The target was the molybdopterin synthase catalytic subunit from unclassified Rickettsiales.

Target sequence: MGDNLIFIQKKPFDYARELDIFSKKNKFSGAISSFLGKVRDVSDLKKVEAIFIEHYEKMTRYQLSRIVMEAKINWNIDDIIIIHRFGRLKIGENIVFIAVASKHREESLKSVEFIINWLKVKATFWKKEIYKNHTLWVNQKKSDIDKVKKNNTNF

Starting binder sequence: MSEKKVKKKAAKLLKEILELVKAGNVTEADLDKAKKILKKIMKLIDDFEDLGDIIQVMIDILDFLFAVRRKDPTDQEKIDEIEDLIEEYAQ

Folding the sequences together gives this model.
Amino acid sequence: MGDNLIFIQKKPFDYARELDIFSKKNKFSGAISSFLGKVRDVSDLKKVEAIFIEHYEKMTRYQLSRIVMEAKINWNIDDIIIIHRFGRLKIGENIVFIAVASKHREESLKSVEFIINWLKVKATFWKKEIYKNHTLWVNQKKSDIDKVKKNNTNF
Amino acid sequence: MSEKKVKKKAAKLLKEILELVKAGNVTEADLDKAKKILKKIMKLIDDFEDLGDIIQVMIDILDFLFAVRRKDPTDQEKIDEIEDLIEEYAQ
């Protein structure tokens, strides 16, 4: 298992610094692609104040490791990093950073897309939206599920 | 506690979540219940390296739980396979 690729943490991360470190580590790669997931307000009527992200270390690490392994099977990847937060996150905070290094851009672009699409549909992280007077569990979106089903992976 | 006894306890807890899936309507309270059950299972299996099959069953059951909540079709054949696995562990 590539445990040094996957960071699951409560504390914030500095994505710009992490990307710079990753780029310097992979100085012979021809491409780096990345994704930054952020907390946003879904609508003015709902007025989401924060989200709360639950995770269970062994379950989360198991699933993320399998996603990374599948990406490495499908594409020639030089390096990967995933940083995912848990706990209480306010509007505008960063949730997840993914970066992939590869020889050519196609591999890193497709790998990042694969990783985030599968991460969104697997029950790896449980999200609650926090409103002034109540909380709601966040459902996985049908559009996200349809994306991974069309890719026809054995996940 | 032995690995066999841990698997048996985990299977009983997984069955509780599976019953929420089979009921066909998953409420906020049901998700809160599933969260508590998951914490119990994770604590139960914390000291064992070789229980990846239980982790996979947990993931599959949770995928079904959220599918039922969304009112998406579920794969009954896969649900039946998971139920059989849970029953095997409970022995």

All structures and outcomes described here were computed predictions, not measurements.

## Candidate 1: position 66

If F66T were made in helix 3 of the binder, binding would probably be little changed. F66 had rested against target A123 and W126, whereas the smaller threonine found no lasting partner and the binder docked differently. The similar outcome therefore did not show that the ring was dispensable in the original arrangement. The starting design remained the template, the best design so far.

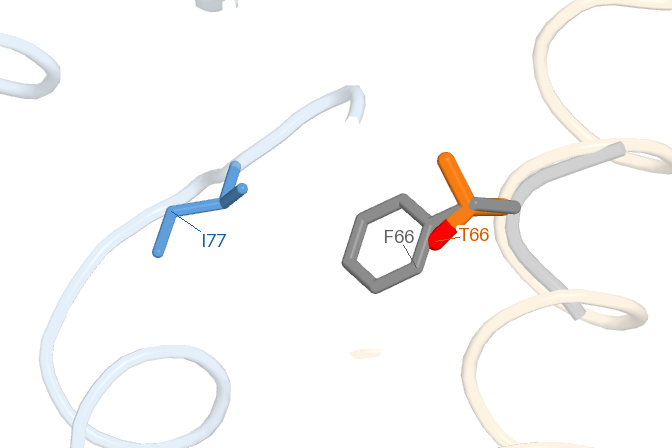
F66T near target I77, with the old binder overlaid on the new pose, the old side chain gray, the new one orange and target residues blue. In every panel, a dashed line is a polar contact in that particular model; only those that persist from model to model count as bonds in the text.

## Candidate 2: position 55

Introducing I55V into helix 3 sharply lowered the predicted affinity. I55 had packed against target K58, M59 and Y62, and with valine the binder could not be docked reliably. Losing a methyl group may have loosened the packing in this background, although that hardly explained so large an effect. The replacement was discarded.

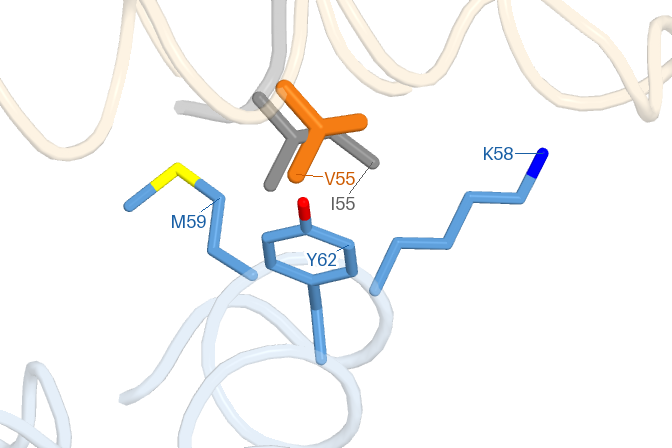
I55V beside target K58, M59 and Y62.

## Candidate 3: position 56

Given Q56K in helix 3, the model expected essentially unaltered binding. The glutamine had hydrogen-bonded to target Y62 and R66. Lysine gave up both bonds but still lay against Y62, suggesting that the bonds added little. The template was unchanged.

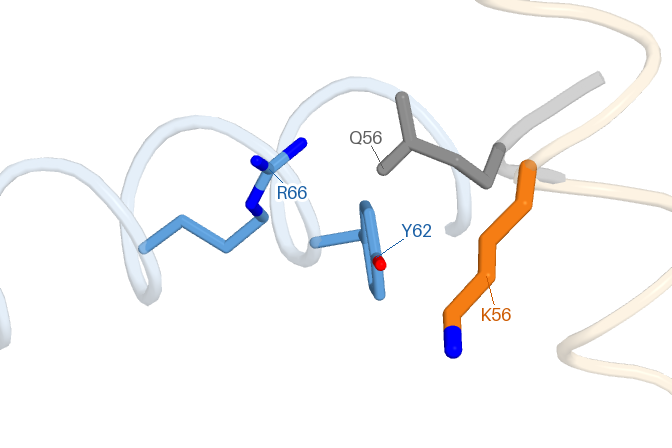
Q56K beside target Y62 and R66.

## Candidate 4: positions 28, 48, 65 and 66

There was reason to expect that E28Q, F48M, L65K and F66K together made binding much weaker. No reliable complex emerged. In the template, E28 in helix 2 had met target L136 and W137, and the backbone of loop residue F48 had bonded to target K58. L65 and F66 in helix 3 had lain near target W126, so two lysines there may have suited that aromatic surface poorly. No single cause was isolated, and the set was dropped.

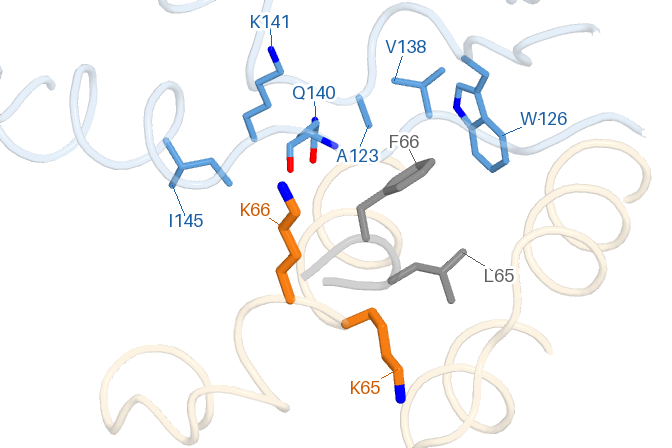
F66K and L65K overlaid on the earlier pose, with target A123, W126, Q140 and I145.

## Candidate 5: positions 42, 56, 63 and 70

The thing to know about M42D, Q56I, D63W and R70G was that they weakened the predicted interaction. In helix 2, D42 gained a salt bridge to target K58. In helix 3, I56 only grazed target Y62 and R66, W63 traded a salt bridge with target K122 for packing on W126, and G70 lost the arginine's contacts with target N139, Q140 and I145. The binder shifted, and the new contacts apparently failed to repay the losses. The template stood.

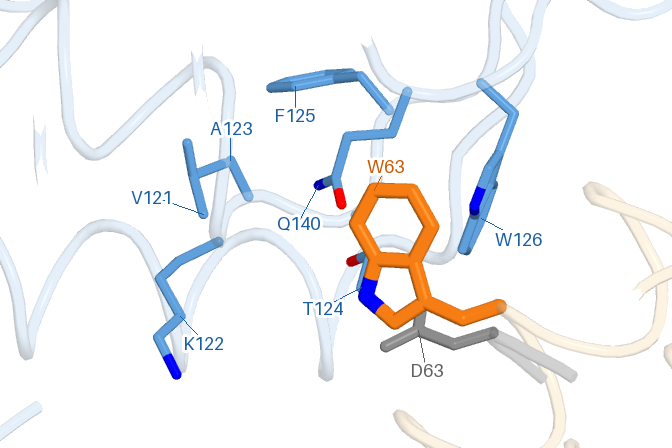
D63W with target residues V121 to W126 and Q140, the old binder overlaid on the new pose.

## Candidate 6: positions 35, 55, 56 and 58

If K35N, I55V, Q56K and M58Q were made together, binding would probably be improved. In helix 2, N35 still packed on target E54 and W137 and hydrogen-bonded to target Y56. The salt bridge to E54 passed from K35 to binder K39, one turn along, perhaps because the shorter asparagine made room. In helix 3, V55 and Q58 both touched target M59, and K56 lay on target Y62.

I55V had been very damaging alone, so its effect evidently depended on its companions. None of the four could be credited separately, and all entered the new template.

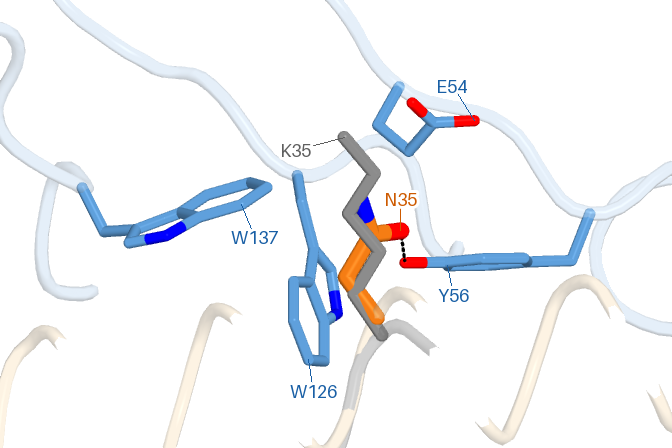
K35N among target E54, Y56, W126 and W137.

## Candidate 7: positions 48, 59, 61 and 69

Introducing F48Y, I59M, I61L and R69F greatly lowered the predicted affinity. Loop residue 48 lost its backbone bond to target K58. In helix 3, the new methionine kept target M59 and Y62 but lost Q63, while position 61 stayed clear of the target. F69 packed on target W126 but could not reproduce the arginine's hydrogen bond to N139. Binder V55, K56 and R70 also lost packing, suggesting a general loosening of helix 3. Nothing was carried forward.

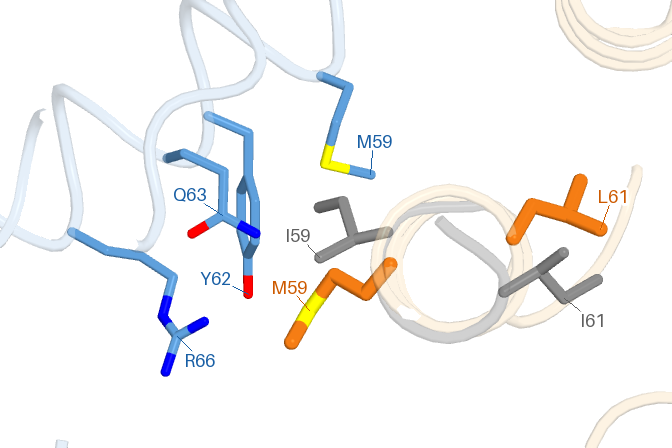
I59M and I61L with target M59, Y62, Q63 and R66.

## Candidate 8: positions 31, 38, 39 and 46

Given L31V, L38I, K39N and D46Q, all in helix 2, the model expected diminished binding. V31 still packed on target W126 and W137, and Q46 kept the backbone bond to target K58. However, I38 lost W126, and the short, neutral N39 lost both the salt bridge to target E54 and a hydrogen bond to the H55 backbone. Those losses offered the likeliest explanation. The template was retained.

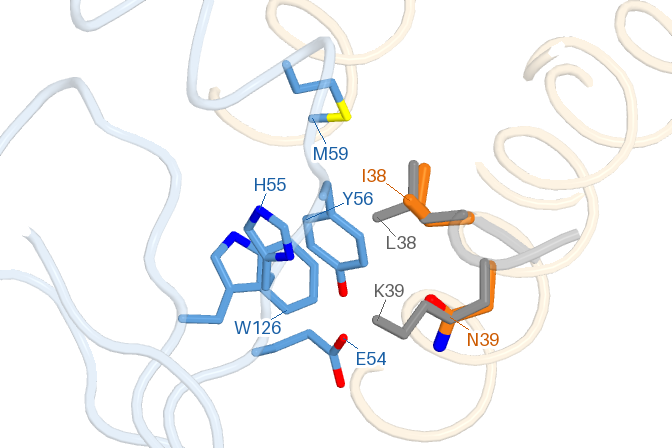
K39N and L38I with target E54, H55, Y56, M59 and W126.

## Candidate 9: position 70

There was reason to expect that R70I in helix 3 made binding far weaker. The arginine had hydrogen-bonded to target Q140 and packed on I145, and with isoleucine no dependable pose was found. This position seemed to need both reach and a polar tip, which the glycine of candidate 5 had also lacked. R70 stayed.

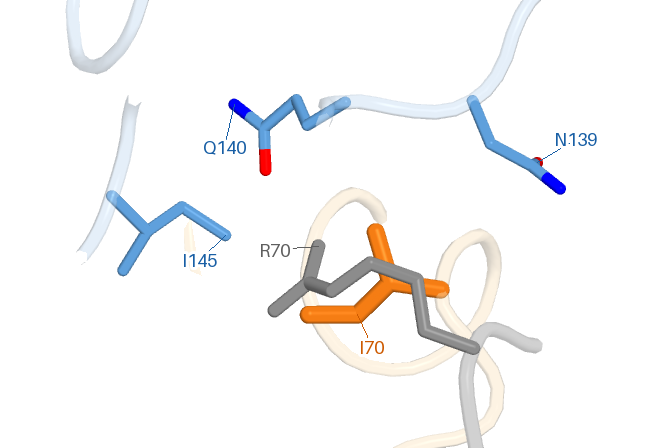
R70I overlaid on the earlier pose, with target N139, Q140 and I145.

## Candidate 10: position 49

The thing to know about E49L, in the loop between helices 2 and 3, was that it weakened the modelled interaction. Neither residue made lasting contact with the target, but neighbouring binder F48 lost its backbone bond to target K58. A hydrophobic side chain may have altered the loop's shape, an indirect cost. The replacement was dropped.

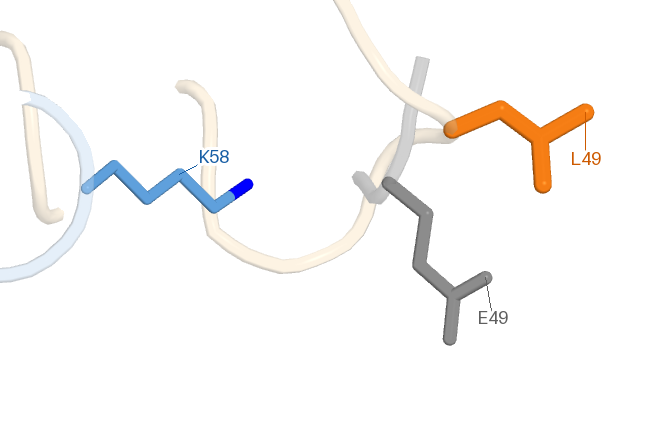
E49L near target K58.

## Candidate 11: positions 35, 42, 56 and 69

If N35V, M42Q, K56Q and R69H were made together, binding would probably be severely compromised. V35 kept its packing but could not hydrogen-bond to target Y56, and the shorter H69 scarcely reached target N139. Q42 still lay on target Y56, while Q56 regained a bond to target R66. Elsewhere, the binder lost the salt bridge from D63 to target K122, the bond from R70 to Q140 and the packing of L38 on W126. With the losses so scattered, no one replacement could be blamed, and the template stood.

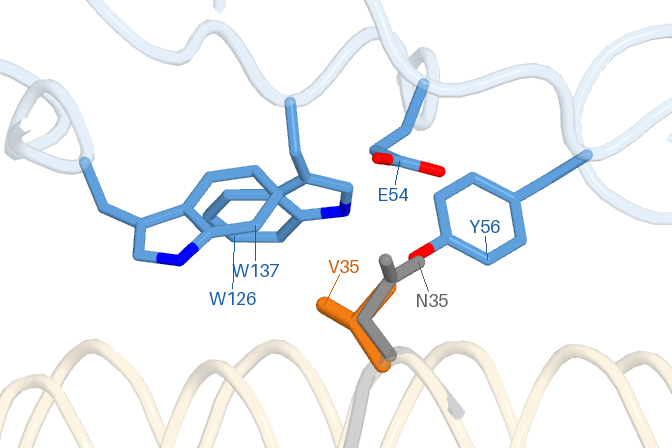
N35V among target E54, Y56, W126 and W137.

## Candidate 12: position 31

Introducing L31I into helix 2 lowered the predicted affinity by a wide margin. Both isomers packed on target W126 and W137, but binder D32 lost its salt bridge to target K128, while R69 gained a bond to the W137 backbone. Branching close to the main chain, also present in the valine of candidate 8, may have fitted the tryptophans poorly. The contacts did not fully explain the size of the loss. L31 stayed.

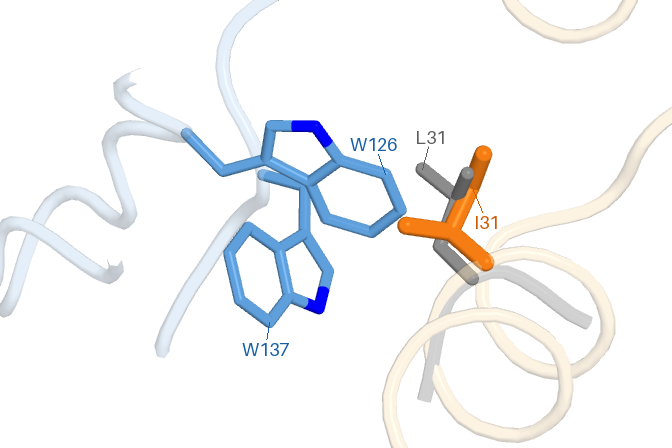
L31I against target W126 and W137.

## Candidate 13: positions 38, 59, 63 and 72

Given L38N, I59W, D63E and D72E, the model expected diminished binding. The polar N38 lost target W126. The bulky W59 left target M59 and Y62 for the stretch from V121 to T124, and binder F48, V55 and K56 lost contacts with target K58 or Y62. E63 preserved the salt bridge to target K122, and loop residue 72 still only brushed target K142. The tryptophan may have displaced part of helix 3, though its effect was not isolated. The set was discarded.

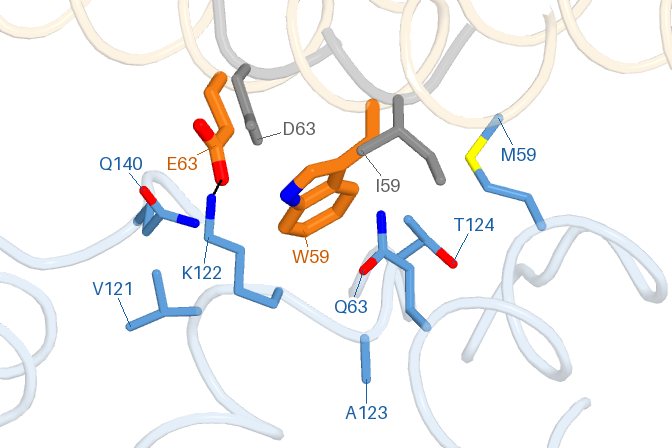
I59W and D63E with target M59, Q63, V121 to T124 and Q140.

## Candidate 14: position 42

There was reason to expect that M42Q in helix 2 made binding stronger. Glutamine kept the methionine's packing on target Y56 and added a hydrogen bond to the backbone of target E57. An amide of similar length apparently served both purposes, outweighing the loss of backbone bonds from binder I45 and D46 to target K58. Its benefit had been hidden in candidate 11, where that new bond was not seen. This became the template.

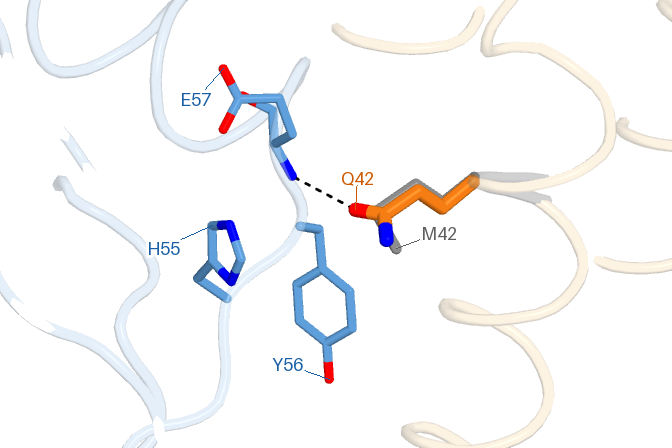
M42Q beside target H55, Y56 and E57.

## Candidate 15: position 63

The thing to know about D63L in helix 3 was that it left the predicted interaction much as it was. Leucine gave up the salt bridge to target K122 and only skimmed V121. Meanwhile, binder I45 and D46 recovered their bonds to target K58, L62 gained target T124, and L38 lost W126. The salt bridge seemed expendable, but the template was not changed.

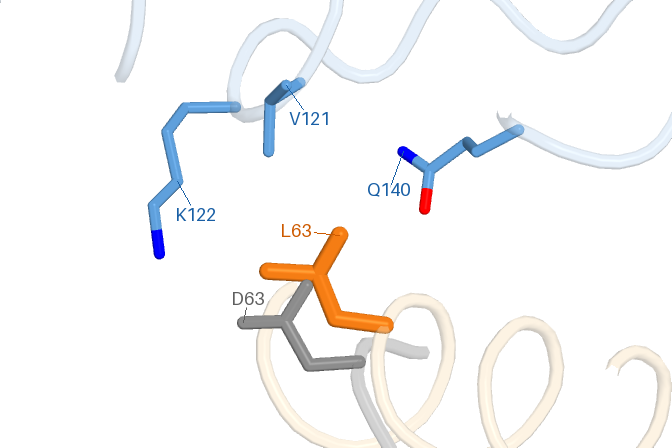
D63L near target V121, K122 and Q140.

## Candidate 16: positions 5, 17, 49 and 63

If K5E, I17L, E49D and D63L were made together, binding would probably be improved. L63 now packed on target K122, presumably along its hydrocarbon stem. Binder I45 and D46 again bonded to target K58, L38 moved from target W126 to M59, and V55 lost contact with target Y62. Positions 5 and 17 in helix 1 and 49 in the loop had no lasting target contacts. Because D63L alone had been neutral, they may have helped through the binder's own structure, though the contacts did not show how. All four entered the template.

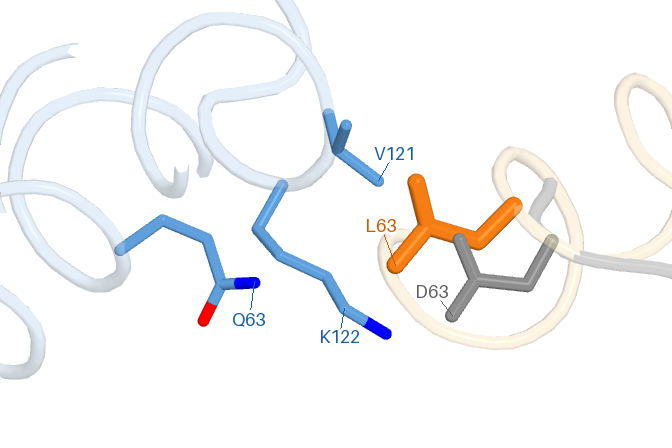
D63L near target Q63, V121 and K122.

## Candidate 17: positions 31, 38, 58 and 62

Introducing L31D, L38D, Q58V and L62W drastically lowered the predicted affinity, leaving no credible complex. The original residues had together covered target Y56, M59, T124, W126 and W137. Two carboxylates in helix 2 would be costly to bury on this largely nonpolar surface, and a tryptophan in helix 3 may have crowded it. The template was kept.

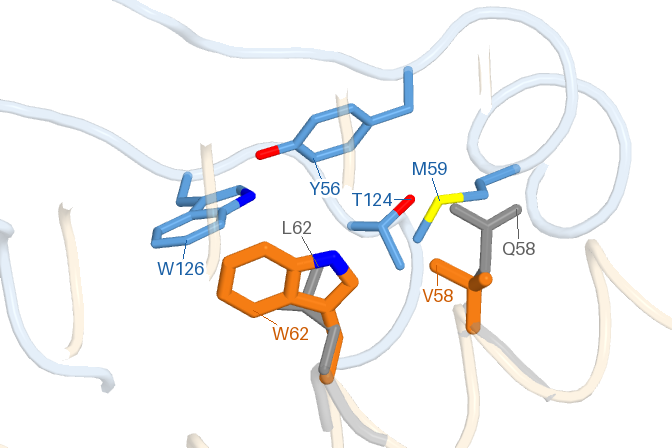
L62W and Q58V overlaid on the earlier pose, with target Y56, M59, T124 and W126.

## Candidate 18: position 38

Given L38W in helix 2, the model expected diminished binding. Tryptophan kept target Y56 and M59 and added W126, while binder R69 gained packing on target N139. The added contacts did not account for the decline, but the large ring may have fitted less comfortably than leucine. L38 was retained.

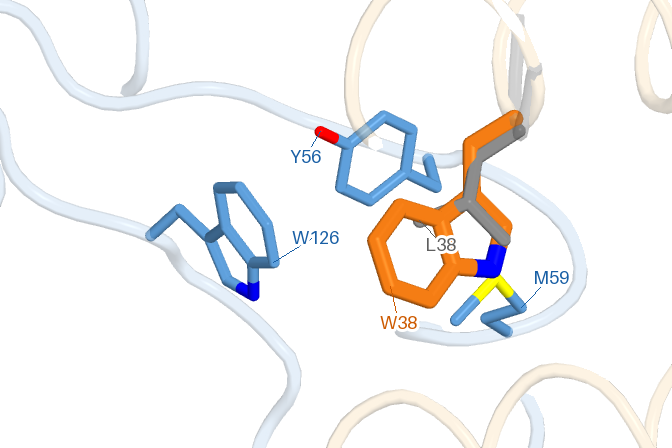
L38W against target Y56, M59 and W126.

## What the target favored

The best design was candidate 16, predicted to bind far better than the starting binder, with a confidently modelled interface. It carried K5E, I17L, K35N, M42Q, E49D, I55V, Q56K, M58Q and D63L.

Final binder sequence: MSEKEVKKKAAKLLKELLELVKAGNVTEADLDKANKILKKIQKLIDDFDDLGDIVKVQIDILLFLFAVRRKDPTDQEKIDEIEDLIEEYAQ

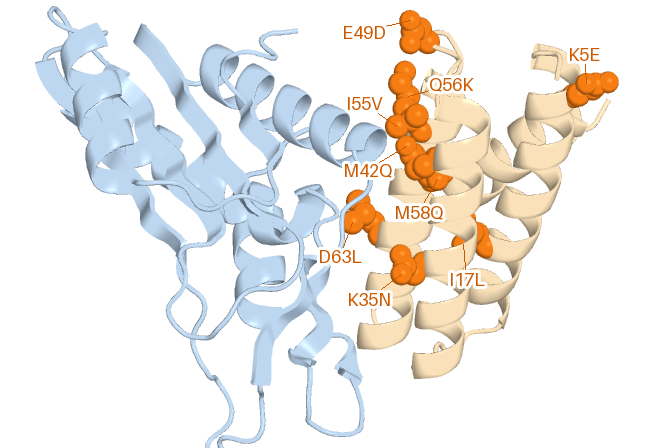
The whole final complex, with the target pale blue, the binder pale orange and side chains that differ from the start as orange spheres.

The predictions favored medium-sized aliphatic side chains at the centre of the interface. Binder L31 lay on target W126 and W137, L38 on Y56 and M59, and I59 and L62 around M59 and T124. V55 served beside target K58 and M59, but only with accompanying replacements. F66 covered target W126, although its necessity was not established.

Around this centre, the predictions favored polar groups with the right reach. Binder E28 and D32 engaged target W137 and K128, N35 and Q42 met Y56, K39 paired with E54, and R69 and R70 bonded to N139 and Q140. The binder's backbone at 45, 46 and 48 held target K58, and a small acidic residue suited nearby position 49. Positions 56 and 63 were more forgiving, each giving up polar bonds at little predicted cost.

The clearest things to avoid, each tested alone, were isoleucine at binder position 31 or 70, tryptophan at 38 and leucine at 49. Combined replacements also argued, less directly, against charged or bulky side chains in the nonpolar centre and against removing the long, basic side chains at 39 and 69.